The target is a histidine kinase from a Gammaproteobacteria bacterium, possibly just one domain of it.

Target sequence: MRYVSDILEEKSEELVWIGPLESVFDALKLMNEKDVGAVLVQIEDYLVGILSERDYMRKVILDAHASKQTKVSEVMTRDVITVSRDDTIVHCIALTKKHRVRHLPVVEAGKTIGMISLRDLFLDAIHERLGDIPEDA

Starting binder sequence: QDWGDVPVDPSASPAQREQALAEYRRRGYDIDDVEEVIFSPTMRPDDPAPPVMFFFLKDGSRVRVDLDREQ

All structures and binding effects described here are computed predictions, and none has been measured.

Trial 1 makes the substitutions D9T+F54Q in the minibinder, and predicted affinity falls sharply. Beforehand, the binder's loop residue D9 forms a salt bridge with target R78, while F54, on its second strand, rests against target I43 and Y46. Afterwards, the binder cannot be placed reliably. Losing a charge pair or putting a polar amide on a hydrophobic patch could each be responsible. The starting design is retained.

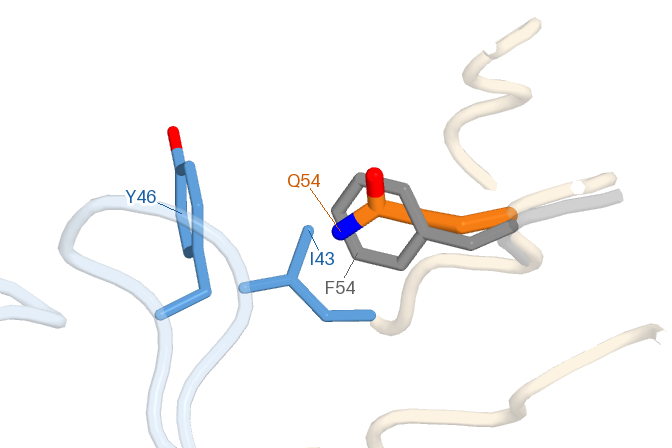
F54Q beside target I43 and Y46, with the old side chain in gray, the new one in orange and target residues in blue. These views use one predicted model apiece and draw its polar contacts as dashes; the description keeps to bonds found in a majority of the models.

Trial 2 is P10Y+R62Q. Predicted binding verdict: steady. The binder's loop proline lies against target R78, whereas tyrosine finds no lasting partner. On the third strand, glutamine gives up the arginine's salt bridge to target E44 and only grazes that residue and I43. These contacts seem dispensable here, but neither substitution is kept.

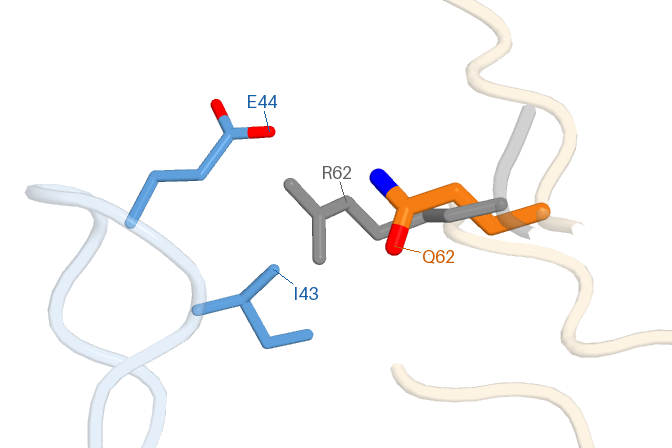
R62Q with target I43 and E44.

For trial 3, the model suggests that P48Y+V52M leaves affinity about where it was. The binder's P48, in a loop, touches target A109, a contact that tyrosine does not maintain. On the second strand, methionine meets target Y46 just as valine does, so this position appears to accept a longer hydrophobic side chain. The starting design stays.

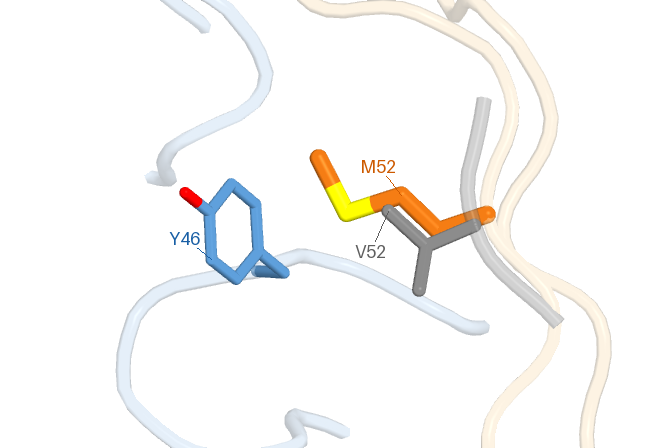
V52M with target Y46.

Trial 4, R44K+R62Q, is predicted to weaken affinity. The binder's loop residue R44 lies along target V83 and S84 and pairs with D87. Lysine keeps the salt bridge and the S84 contact but leaves V83. Binder Q62 now hydrogen-bonds to target E44 in place of the salt bridge. Because R62Q was tolerated in trial 2, suspicion falls on lysine, which lacks arginine's broad, flat end, though it is not tested alone. The pair is dropped.

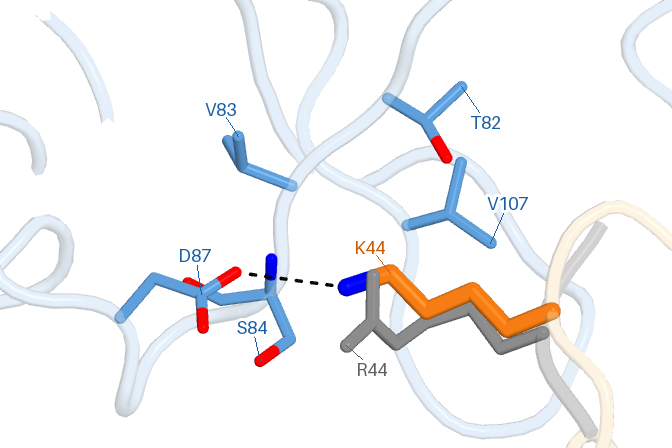
R44K with target V83, S84, D87 and their neighbors.

Trial 5 is E36D+P48T. Predicted binding verdict: worsened. On the binder's first strand, E36 forms a salt bridge with target K71 and a hydrogen bond with S73. The shorter aspartate holds K71, loses S73 and touches L21. Threonine at binder position 48 lets go of target A109, while binder M43 picks up target V107. The cost cannot be assigned to either substitution, and both are discarded.

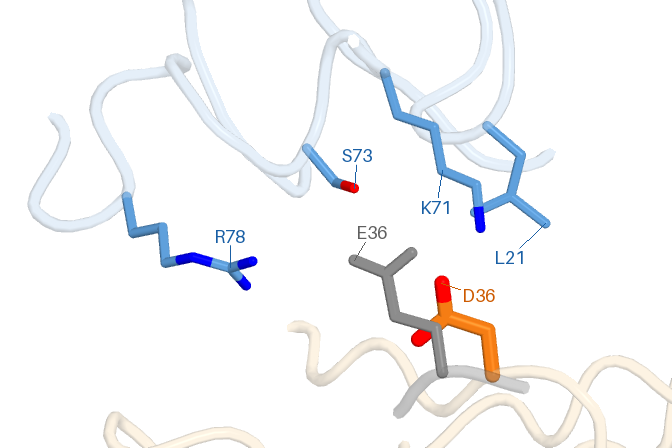
E36D with target L21, K71, S73 and R78.

In trial 6, the model suggests that M43F+P45K raises affinity. The binder's loop residue M43 touches target L47, and phenylalanine extends that contact to V80 and T82. Binder position 45 has no persistent partner as proline or lysine. Nearby, binder D47 and A49 take over from P48 against target A109, and binder R44 loses its salt bridge to target D87. A broad ring covering more nonpolar surface is a plausible explanation, although removing the proline may also help the loop settle. This becomes the best design so far.

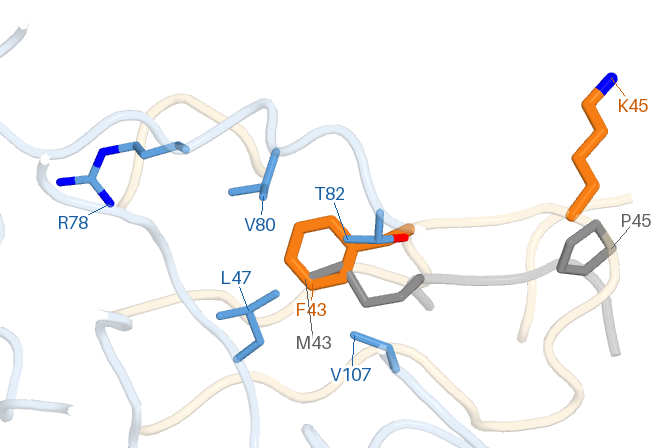
M43F+P45K with target L47, V80, T82 and their neighbors.

Trial 7, I38S+D47V, is expected to weaken affinity greatly. On the binder's first strand, I38 sits against target P20, I43 and V48, of which the small, polar serine reaches only V48. The binder's loop residue D47 hydrogen-bonds to the backbone of target G110, which a valine side chain cannot do. Binder F43 also slips off target V80. New contacts, including a salt bridge from binder E35 to target K71, apparently fail to compensate, and the pair is rejected.

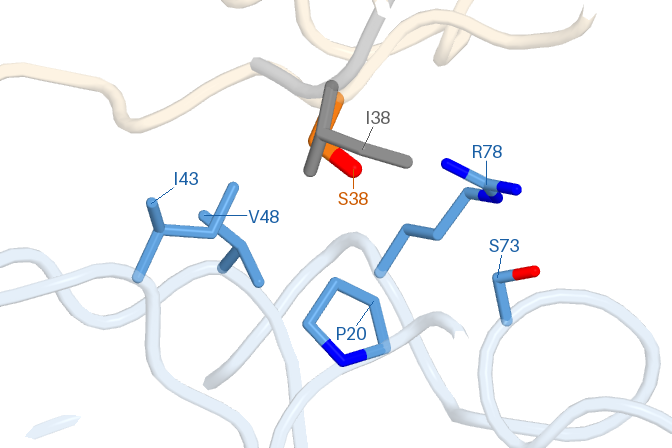
I38S with target P20, I43, V48, S73 and R78.

Trial 8 is V52I alone. Predicted binding verdict: steady. Isoleucine lies against target Y46 as valine does, and binder R64 gains a salt bridge to target E44. As in trial 3, a somewhat larger hydrophobic side chain fits without evident benefit. It is not carried forward.

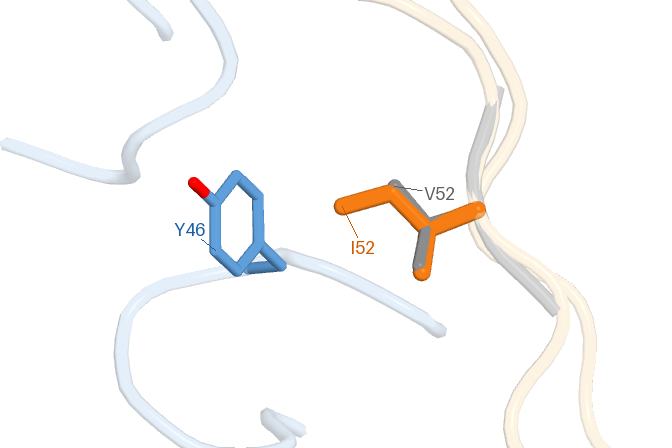
V52I with target Y46.

For trial 9, the model suggests that E36D by itself leaves affinity essentially unchanged. Again the binder's aspartate keeps the salt bridge to target K71 and trades S73 for L21, so the S73 hydrogen bond looks expendable. This points to P48T, or the combination, as the problem in trial 5, although the binder has changed since then. E36 stays.

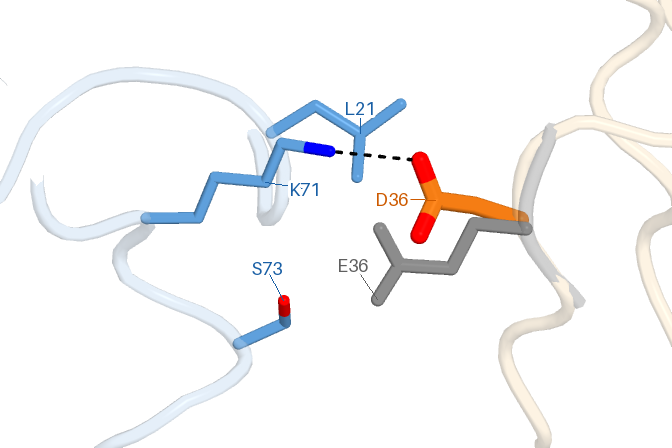
E36D with target L21, K71 and S73.

Trial 10, E36P, is predicted to weaken affinity severely. Proline loses both target K71 and S73, and the disturbance spreads: binder S40 loses its hydrogen bond to the backbone of target L47, binder F43 leaves target V80, and binder D9 no longer lies against target R78. Salt bridges gained elsewhere do not rescue it. Since aspartate is tolerated, the likely causes are the missing charge and proline's poor fit in a strand, where it restricts the backbone and offers no amide hydrogen. It is discarded.

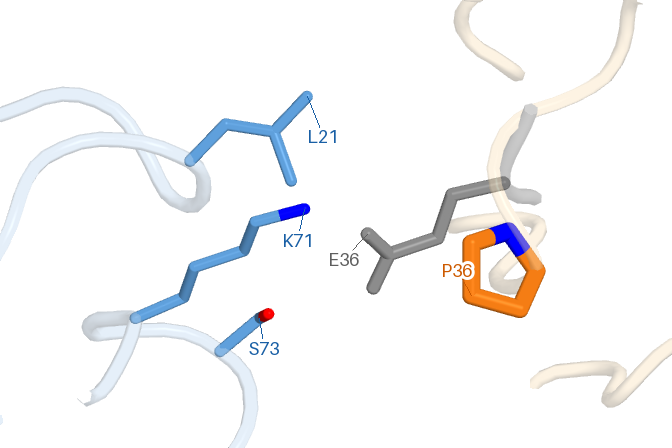
E36P with target L21, K71 and S73.

Trial 11 is F43I+R44M. Predicted binding verdict: much worse. In the best design so far, binder F43 covers target L47, V80 and T82, while binder R44 lies on target V83 and S84 and hydrogen-bonds to the backbone of V107. With both replaced, no dependable binding arrangement emerges. Isoleucine has less reach than the ring, and methionine lacks arginine's hydrogen-bond donors, so either could be at fault. Neither is kept.

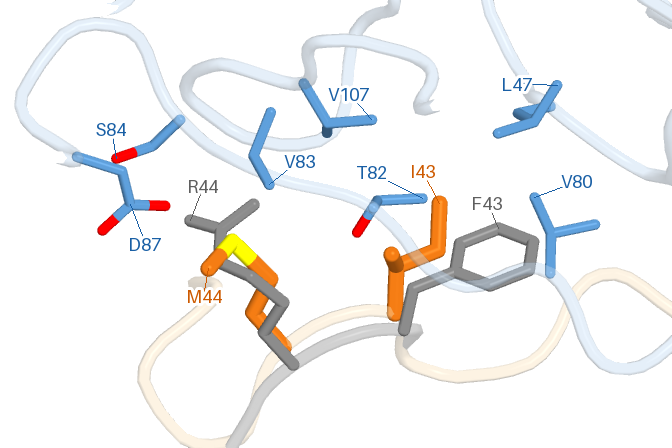
F43I+R44M with target L47, V80, T82, V83, S84 and V107.

In trial 12, the model suggests that S11G+V52I leaves affinity higher than before. The binder's loop position 11 only brushes target R78 as either serine or glycine, and I52 keeps the contact with target Y46. Elsewhere, binder R44 gains a hydrogen bond to the backbone of target V83, and binder P48 returns to target A109. V52I alone made no clear difference, which implicates the glycine or the combination. Glycine may let the loop relax, but its own contacts do not explain the gain. Both substitutions enter the best design so far.

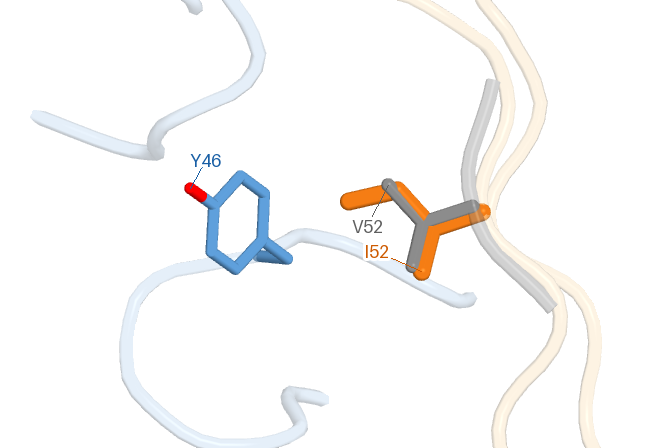
V52I with target Y46.

Trial 13, F39L+D47V, is expected to weaken affinity. Position 39, on the binder's first strand, scarcely reaches target V48 with either side chain. Binder D47 hydrogen-bonds to the backbone of target A109 and G110, whereas valine merely skims A109. Binder R44 also loses its hold on target V83 and V107, pairing with D87 instead. This suggests that the aspartate helps position the whole loop, though D47V is not isolated. The pair is dropped.

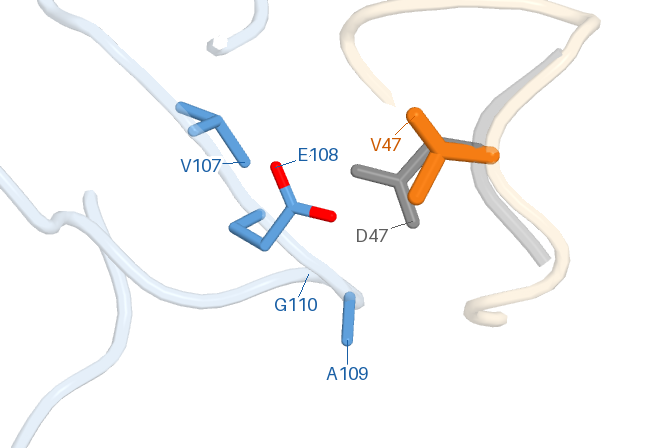
D47V with target V107, E108, A109 and G110.

Trial 14 is F39L+F54Y. Predicted binding verdict: steady. Binder L39 remains marginal to the interface. At binder position 54, tyrosine keeps the ring against target I43 but loses Y46, and binder R64 loses its hydrogen bond to that same target residue. An added hydroxyl thus seems tolerable when the ring remains. The result also makes D47V the likelier culprit in trial 13. Neither substitution is adopted.

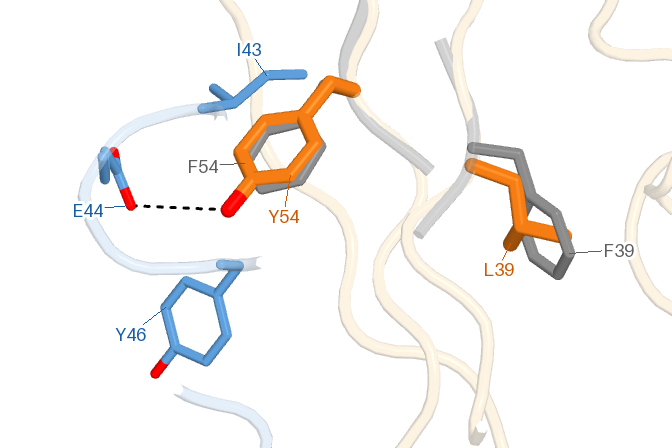
F39L+F54Y with target I43, E44 and Y46.

For trial 15, the model suggests that E35T raises affinity. Neither side chain at this position on the binder's first strand has a stable target partner, and the only contact change is that binder P48 leaves target A109. The contacts therefore do not account for the improvement. Threonine favors strands and may steady the one bearing binder E36 and I38. This becomes the best design so far.

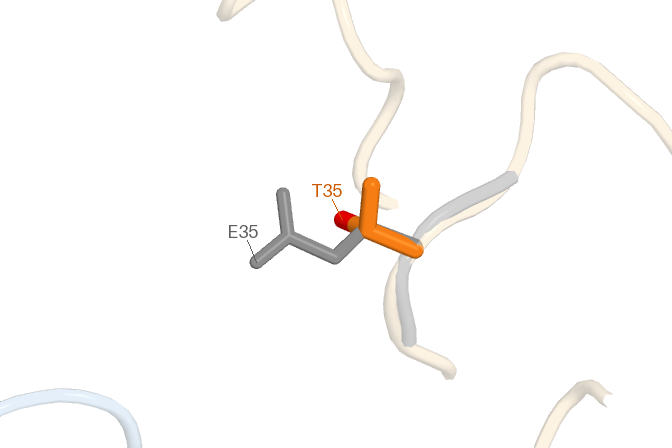
E35T, with no target residue near enough to be drawn.

Trial 16, I38Y+F56L, is predicted to weaken affinity greatly. Binder I38 fits against target P20, L21, I43 and V48. Tyrosine leaves L21, reaches out to M76 and R78, and hydrogen-bonds to S73. On the binder's second strand, leucine keeps the phenylalanine's contact with target L21 but loses I43. Binder F43 and R44 also pull away from target V80 and V83, respectively. The bulky tyrosine may displace the binder, or leucine may leave a gap; either way, a wider spread of contacts need not mean a better fit. The pair is rejected.

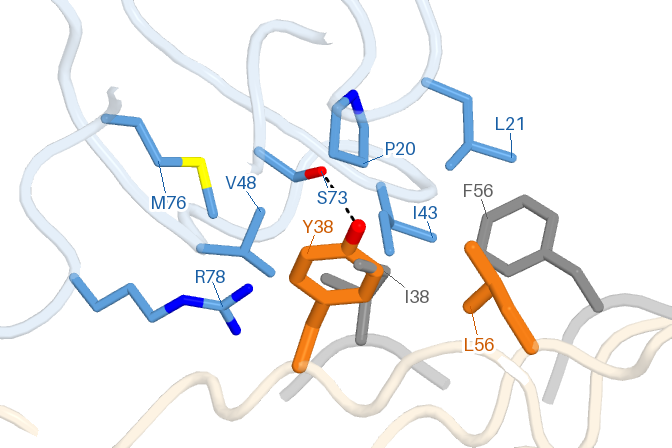
I38Y+F56L with target P20, L21, I43, V48, S73, M76 and R78.

The best design overall comes from trial 15 and carries S11G+E35T+M43F+P45K+V52I. Its interface is modelled with confidence, and it is predicted to bind far better than the starting design.

Final binder sequence: QDWGDVPVDPGASPAQREQALAEYRRRGYDIDDVTEVIFSPTFRKDDPAPPIMFFFLKDGSRVRVDLDREQ

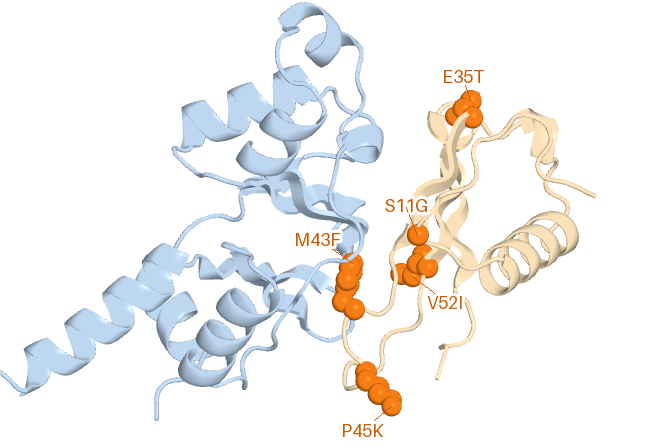
The whole final complex, with the target in pale blue, the binder in pale orange and side chains that differ from the start as orange spheres.

For this target, the predictions favor a hydrophobic strand face over target P20, L21, I43, Y46 and V48. The binder supplies it with isoleucine at 38, a medium-sized nonpolar residue at 52 and aromatic rings at 54 and 56. Beside it, they favor a loop with phenylalanine at 43 against target L47, V80 and T82, and with arginine at 44 and aspartate at 47 hydrogen-bonding to the target backbone at V83, V107, A109 and G110. Much of this evidence comes from paired substitutions, so the individual contributions remain uncertain.

Around that center, the binder keeps an acid at 36 for target K71, where glutamate or aspartate serves. Binder D9 pairs with target R78, binder S40 bonds to the backbone of target L47, and binder R64 meets target Y46, while the salt bridge from binder R62 to target E44 appears less important. Binder positions with little direct contact also deserve attention, since threonine at 35 and, less certainly, glycine at 11 improve predicted binding. The changes to avoid in the binder are proline at 36 and, judging from the pairs, serine or tyrosine at 38, loss of the rings at 43, 54 or 56, and replacement of R44 or D47.